# Binder design at a helix and strand site on a clostridial CxxC motif-containing protein

A phenylalanine projects from a helix of the target, a CxxC motif-containing protein from Clostridia, and the starting binder gathers around it. Nearby lie a nonpolar helical face, flanking positive charges and a threonine-bearing strand. All structures and binding effects described here come from computation, not experiment.

Target sequence: MIEKKTIICIGCPKGCSIKISHDGGSIQDISGYTCKKGLEYAQNELISPKRILTSTIKIKNGDPPLLPVKTKDAISKGKIFDCMKEICKIELQAPVALGTIVKSNIGGTGVDLVATNNISVKYAQLV

Starting minibinder, 80 residues: SPKEALRKFVDENEGELREILEEAGINPDAFLKKLRAAIEEGDFEEALLLINQAFPKTGGTPVAERAHELKLAFFNAYMN

Modelled complex:
């Protein structure tokens, strides 16, 4: 299936609008660039895409019992499953503060996995 | 194959996926179209990202717990 994507080049002041046609990572056509840097930028974005990975982790005695997490920065798309393998093994105890580093260097990416919400201890009002 | 396993997973769990998506305020038809397209293209990382992003981001409801378990099941379907 041919997909089309438009990206804005940040490699020069012109900010060229680059159109890419591709089929499963095989580049069919690239247009709209005005320089070699723009061409290289478009190729790298297609070949080495980066994403923020979000997930949830089960929290012992948490209210709520699930902690939302994300990678602090975008990571290589090809590392997503390695990161998920590690995430699935994590179990934490409440409380957890927003911004806590849940796992450093998740999946060997050099990026930390961080909490995106506060989680209180379940029944804290009763104890 | 991973494609066949994930296709089967979505087909078998479509009803529960729709319930979760509706409670999350997400159009199930649009979401499932994107998810199935990613699977058919072999873009399994994008499929996982979609599943992880679509469900409730705060875990204070039974829906959020079901969504968490379904996300794990999706991941495990890919791995097996």
């Amino acid at each position: 299936m041919i997909e089309k994507k438009t990206i804005i080049c940040i490699g020069c002041p012109k900010g060229c609008s680059i159109k890419i046609s591709h089929d499963g990572g095989s580049i069919q056509d690239i247009s709209g660039y005005t320089c070699k840097k723009g061409l290289e930028y478009a190729q790298n974005e297609l070949i080495s895409p980066k994403r923020i990975l979000t997930s949830t982790i089960k929290i012992k005695n948490g209210d709520p019992p699930l902690l939302p997490v994300k990678t602090k920065d975008a990571i290589s798309k090809g590392k997503i499953f390695d990161c998920m393998k590690e995430i699935c093994k994590i179990e934490l105890q409440a409380p957890v503060a927003l911004g806590t580093i849940v796992k450093s260097n998740i999946g060997g990416t050099g990026v930390d996995l961080v909490a995106t919400n506060n989680i209180s201890v379940k029944y804290a009002q009763l104890v | 194959s991973p494609k066949e396993a994930l296709r089967k997973f979505v087909d078998e769990n479509e009803g529960e996926l729709r319930e979760i998506l509706e409670e999350a305020g997400i159009n199930p038809d649009a979401f499932l179209k994107k998810l199935r397209a990613a699977i058919e293209e072999g873009d399994f990382e994008e499929a996982l990202l979609l599943i992880n992003q679509a469900f409730p981001k705060t875990g204070g409801t039974p829906v959020a717990e079901r969504a968490h378990e379904l996300k794990l099941a999706f991941f495990n379907a890919y791995m097996n």

The phenylalanine is target F81, which the binder approaches mainly with its third and fourth helices. Each mutant is made from, and compared with, the template, meaning the best design so far.

## The helical face and its borders

The first substitution is L to A at position 48, in binder helix 3, where the leucine rests against target I80, F81 and M84. Where it is made, the binder's predicted affinity slips. Alanine reaches only F81. The salt bridge from binder E46 to target R51 also goes, as does the hydrogen bond from binder N52 to the target T54 backbone. A methyl group is probably too small to seat the helix well.

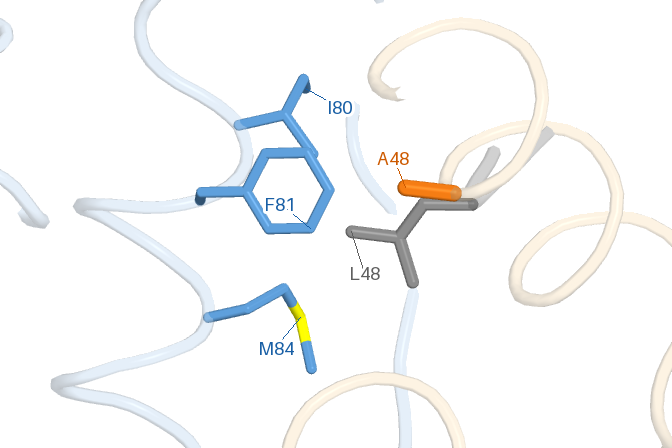
L to A at position 48 beside target I80, F81 and M84, with the old side chain gray, the new one orange and target residues blue. Here and below, any dashes link polar atoms that lie close in one sampled model; a bond that most other predictions lack is treated as absent in the text.

The next mutant combines F to Y at position 44 with L to K at position 48. Both original residues touch target F81, and the leucine also covers I80 and M84. In silico, the pair should sharply lower affinity for the target. No reliable bound arrangement emerges. A positive charge on the nonpolar face is a plausible cause, but the added hydroxyl could also be responsible.

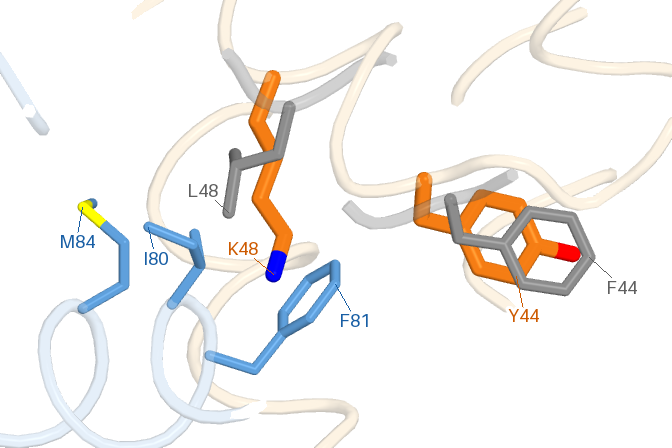
L to K at position 48 and F to Y at position 44, laid onto the template's pose beside target I80, F81 and M84.

N to R at position 52 replaces the helix 3 asparagine that hydrogen-bonds to the backbone of target T54. The predicted effect on binding is strongly negative. Arginine has a backbone hydrogen bond with T54, bonds to target S55 and lies against M84, while binder L48 loses M84. These contacts hardly explain so large a drop; arginine's bulk or charge may be the difficulty.

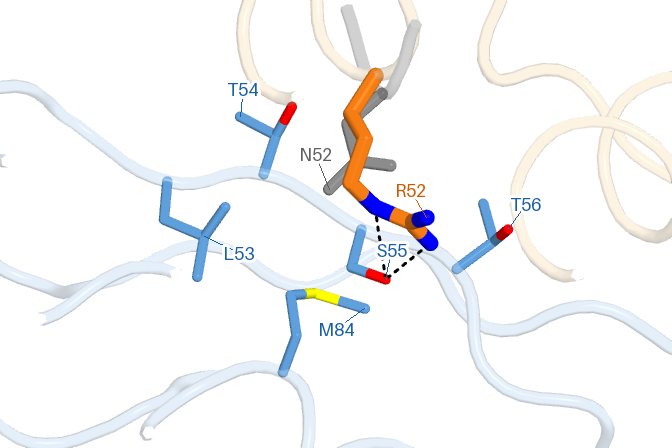
N to R at position 52, with target L53, T54, S55, T56 and M84.

L to E at position 48 puts an acid in place of the leucine on target I80, F81 and M84. With this substitution, modelled affinity is essentially preserved. Glutamate touches the same residues, although binder N52 loses its bond to the target T54 backbone. Its methylene groups may supply the packing, with the charge tolerated near the target's basic residues.

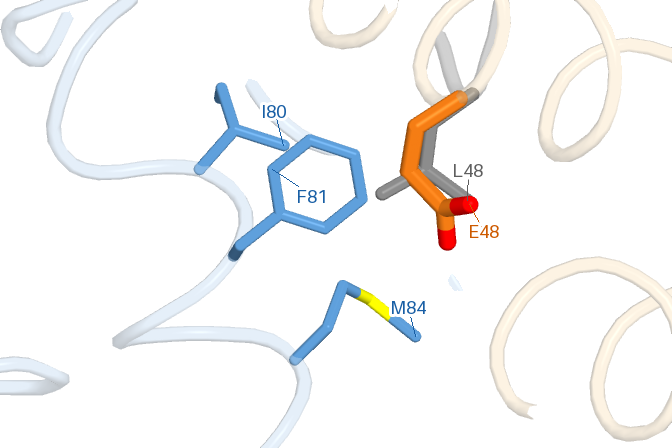
L to E at position 48, with target I80, F81 and M84.

L to V at position 48 shortens that same leucine while keeping it nonpolar. In silico, this should not appreciably alter affinity. Valine gives up target I80 and M84 and retains F81. Unlike alanine, it leaves the neighboring contacts intact, so its branched side chain may be just enough to support the helix.

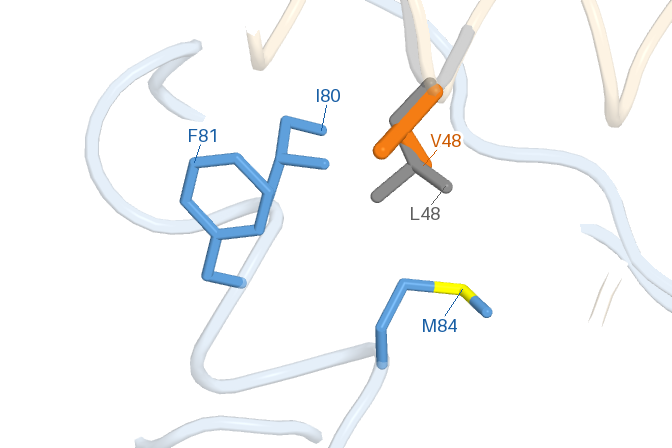
L to V at position 48, with target I80, F81 and M84.

E to Q at position 46 removes the charge from a helix 3 glutamate that forms salt bridges with target R51 and K77. The computed effect on binding is about neutral. Glutamine only brushes those residues. The bridges apparently add little, as is common when water competes for charged groups.

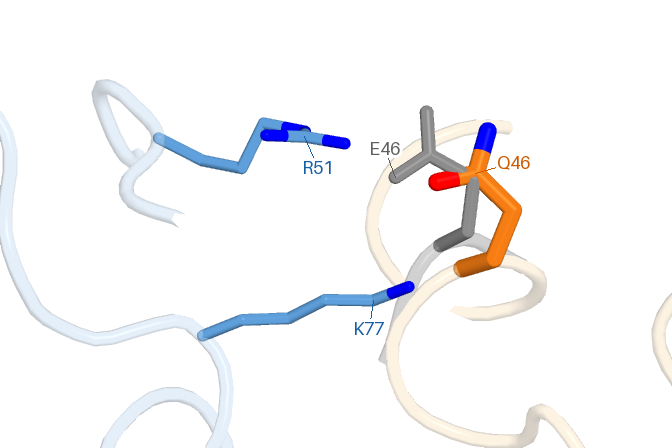
E to Q at position 46, with target R51 and K77.

## The strand and adjoining surfaces

H to M at position 68 changes a helix 4 histidine that hydrogen-bonds to target T56 and nestles against T56 and L66. Where methionine is introduced, predicted affinity falls steeply. The mutant has no dependable docked position. Histidine's combination of a flat ring and polar nitrogens probably anchors it at the strand, and a flexible thioether offers neither feature.

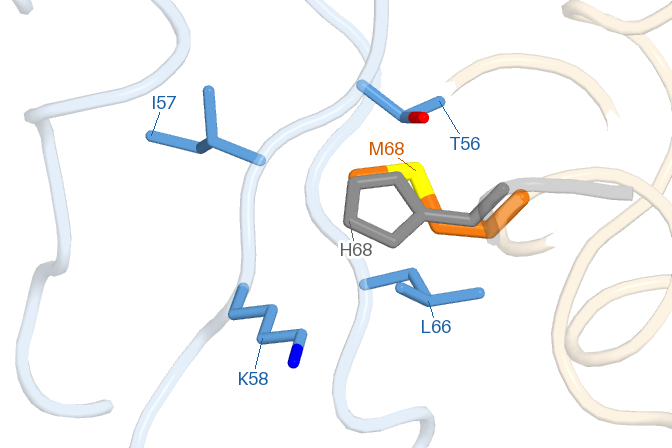
H to M at position 68, with target T56, I57, K58 and L66.

N to Q at position 52 lengthens the amide that bonds to the target T54 backbone. In silico, it should leave affinity about where it is. Glutamine has a backbone hydrogen bond with T54, bonds to target S55 and touches M84, just as arginine does. Their different outcomes suggest that a modest, neutral side chain matters more here than the added contacts.

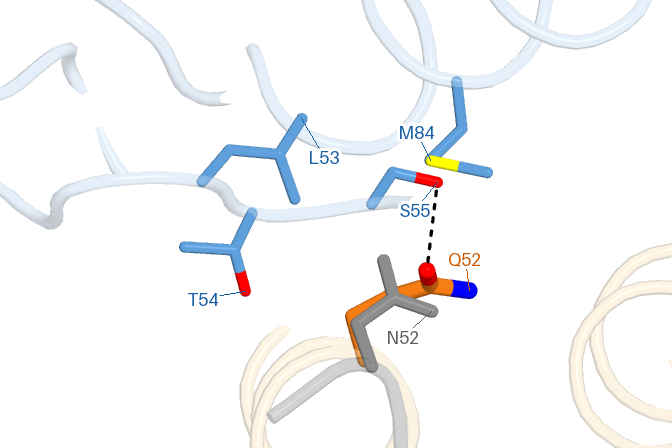
N to Q at position 52, with target L53, T54, S55 and M84.

E to I at position 65 alters a helix 4 glutamate that only grazes target P65 and L66. The predicted effect on binding is neutral. Isoleucine makes just a glancing contact with L66, and probably sits too far out to bury its nonpolar surface.

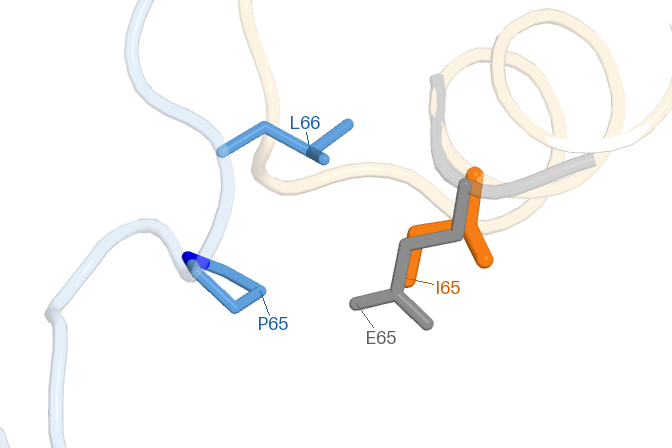
E to I at position 65, with target P65 and L66.

E to L at position 45 replaces a helix 3 glutamate lying against target K77 and F81. With leucine here, the binder's expected affinity drops heavily. The model cannot place the mutant with confidence. Glutamate may suit this boundary because its stem can meet the aromatic ring while its charge complements the lysine, even without a salt bridge.

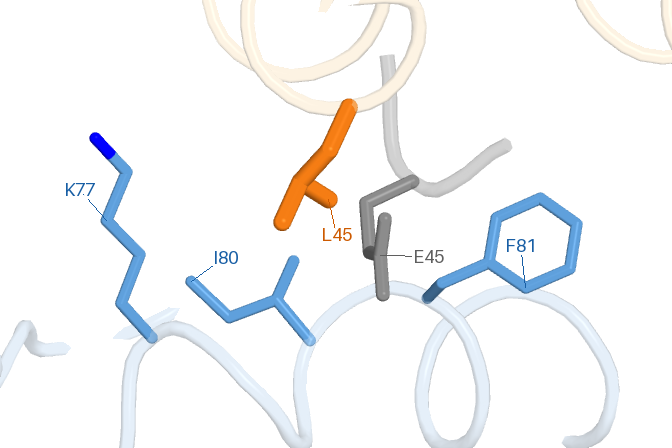
E to L at position 45, with target K77, I80 and F81.

K to M at position 71 exchanges a helix 4 lysine that hydrogen-bonds to target T56. In silico, this should raise affinity for the target. Methionine only lightly touches target S55 and T56, but binder P56 now settles against T56. Shedding a charge that is costly to shield from water may let the surfaces close. This mutant becomes the template.

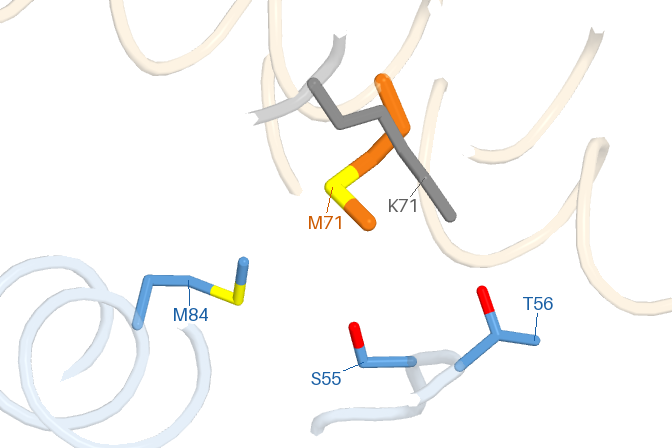
K to M at position 71, with target S55, T56 and M84.

Next come F to I at position 44 and E to K at position 65, together. In the current template, the phenylalanine contacts target F81 and the glutamate contacts target P65. Their predicted effect on binding is strongly negative. Isoleucine still meets F81 and lysine skims target L66, but the binder shifts. Target K58 loses both its packing with binder H68 and its salt bridge with binder E69. Either the missing ring or the reversed charge could be responsible.

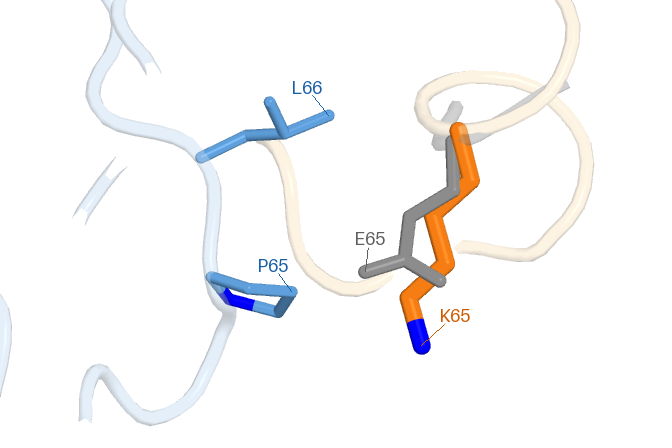
E to K at position 65, with the old binder laid onto the new pose beside target P65 and L66.

## Around target F81, M84 and R51

L to M at position 48 revisits the leucine on target I80, F81 and M84. Where this substitution is made, predicted affinity climbs. Methionine covers the same residues, while binder N52 gains contact with target L53 and binder L72 with target C88. The longer, unbranched chain probably adapts to the surface and lets its neighbors settle. M48 joins M71 in the template.

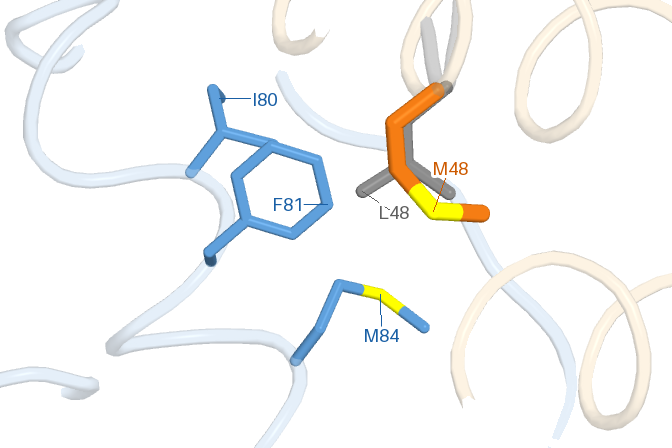
L to M at position 48, with target I80, F81 and M84.

Y to R at position 78 replaces a helix 4 tyrosine that leans on target F81. In silico, it should greatly lower affinity. No trustworthy complex is obtained. The likely costs are lost aromatic packing and a new positive charge near a lysine-rich target helix.

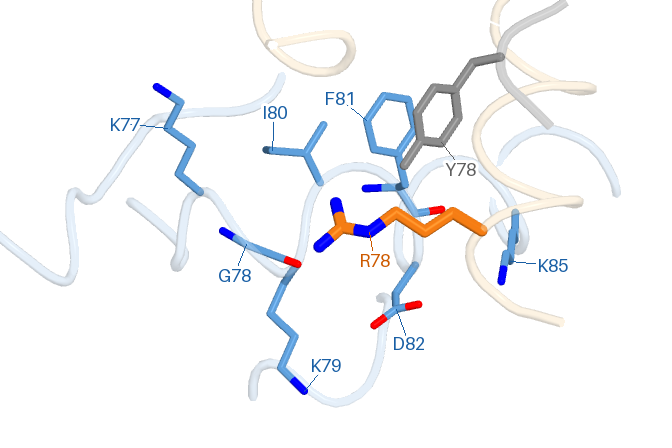
Y to R at position 78, laid onto the template's pose near target K77, F81, D82 and K85.

F to A at position 75 removes a helix 4 ring that spans target F81, M84, K85 and C88. The modelled effect on binding is severely negative. Alanine scarcely reaches C88, and the binder moves. Binder N52 loses target L53, and binder P56 loses target S55 and T56. The ring appears to support the placement of the whole interface.

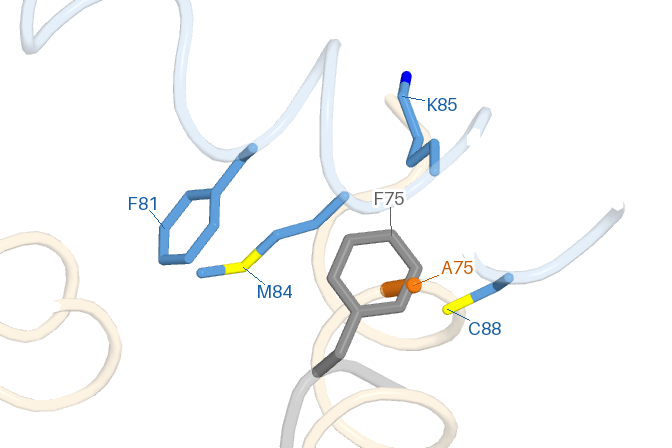
F to A at position 75, with target F81, M84, K85 and C88.

L to E at position 49 changes a helix 3 leucine that now contacts target R51, L53 and I80. With glutamate here, predicted affinity declines. It keeps R51 and I80 and forms a salt bridge with R51, but binder E46 loses its own bridge to that arginine. Contact with L53 disappears, as does the packing of binder N52 on target T54. New contacts from binder A30 to target G15 and binder E65 to target L66 do not compensate. The mutant seems to sacrifice nonpolar packing merely to relocate a salt bridge.

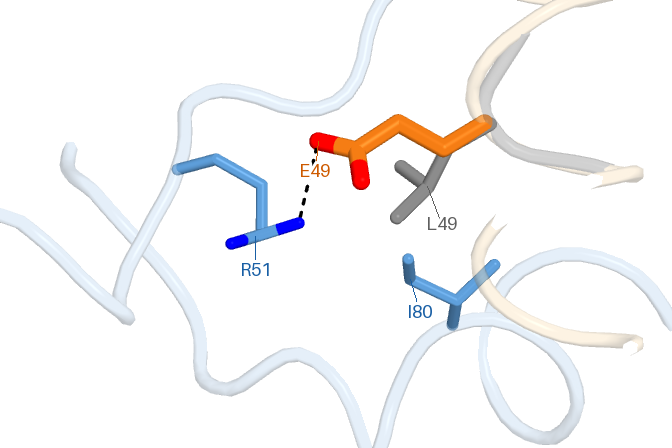
L to E at position 49, with the old binder laid onto the new pose beside target R51 and I80.

## Binder loops and the interface rim

I to E at position 26 is paired with G to W at position 59. Both are loop positions with no persistent target contact. In silico, the pair should raise affinity for the target. E26 stays out of the interface, while W59 lies across target P64, L66, P68, N117 and I119 and hydrogen-bonds to the L66 backbone. Nearby packing reshuffles: binder L49 trades target L53 for K77, binder P56 replaces N52 against target T54, binder E65 gains target L66, and binder H68 stops packing on target T56. The indole's reach onto a largely nonpolar patch is the likelier explanation, but neither substitution is tested alone. Both enter the template.

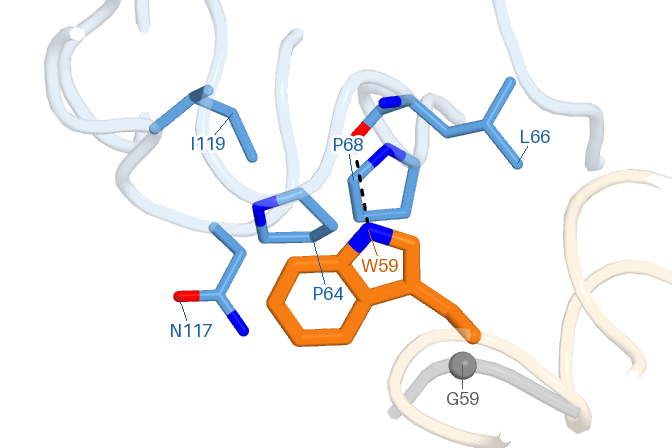
G to W at position 59, with the old binder laid onto the new pose beside target P64, L66, P68, N117 and I119.

P to A at position 56 replaces a helix 3 proline resting on target T54 and S55. The computed effect on binding is roughly neutral. Alanine just brushes T54, binder N52 loses its hydrogen bonds with T54, and binder L49 returns from target K77 to L53. The rest of the interface may be enough to absorb these losses. The template keeps its proline.

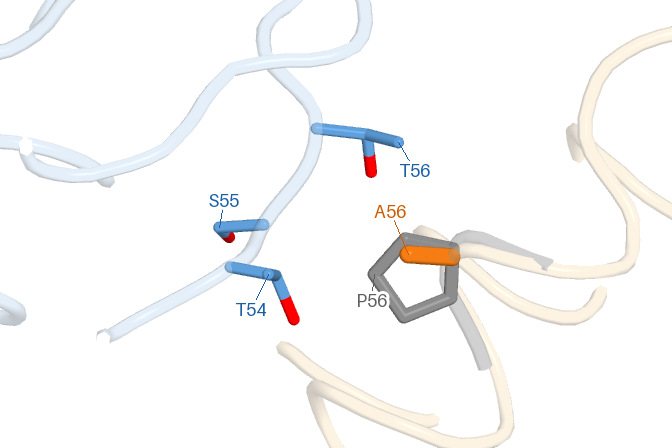
P to A at position 56, with target T54, S55 and T56.

Another mutant joins E to L at position 16 with L to V at position 72. The helix 1 glutamate has no stable target contact, and the helix 4 leucine now only grazes target M84 and C88. Where both are made, predicted affinity is about preserved. L16 remains out of contact and V72 meets C88, while binder M79 loses target K85. The gain and loss may offset each other, and neither substitution is kept.

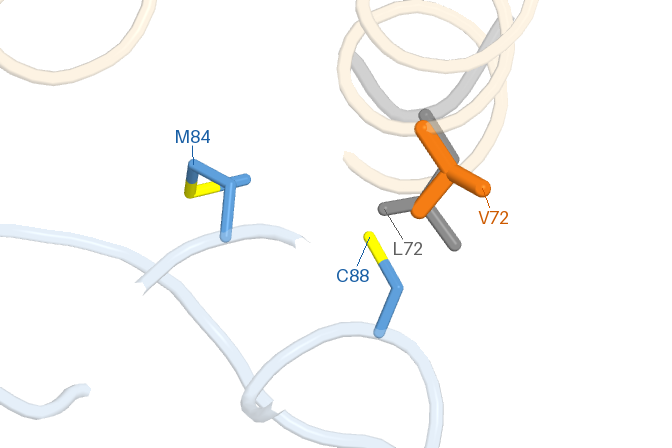
L to V at position 72, with target M84 and C88.

## What this target wants

The best design carries E26, M48, W59 and M71. It is predicted to bind far better than the starting design, with a confidently modelled interface.

Final sequence: SPKEALRKFVDENEGELREILEEAGENPDAFLKKLRAAIEEGDFEEAMLLINQAFPKTWGTPVAERAHELMLAFFNAYMN

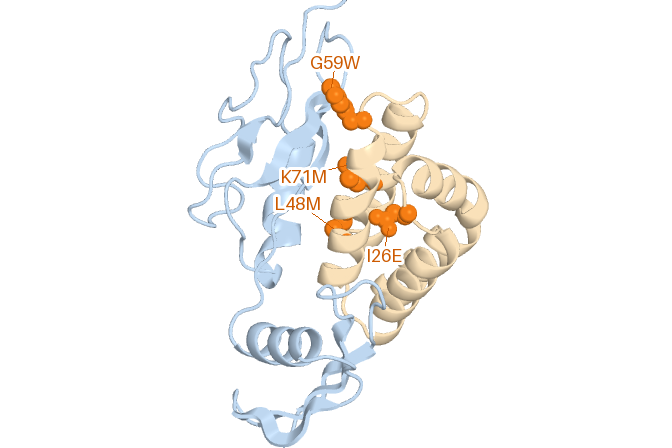
The final complex, with the target pale blue, the binder pale orange and side chains that differ from the start as orange spheres.

The predictions favor a nonpolar and aromatic cover over target F81 and its helix. Keep binder F75 and Y78, and preferably F44, whose replacements fare badly but are only tested in pairs. Methionine is favored at position 48, where leucine, valine and glutamate are serviceable and alanine is not. Beside target K77 and R51, glutamate is preferred at binder position 45 and leucine at 49, while the charge at 46 appears dispensable.

Along the target strand, the predictions favor histidine at binder position 68, a neutral amide at 52 and methionine over lysine at 71. They also support a tryptophan at 59 reaching the patch around target L66, with the caveat that it arrives together with E26. Binder positions 56 and 72 appear more forgiving, and 65 accepts isoleucine.

Avoid stripping away the aromatic rings, and be wary of adding positive charge: every mutant that introduces lysine or arginine is predicted to bind much worse, although charge is never the only change. An extra hydrogen bond or salt bridge is not in itself a reason to expect tighter binding here.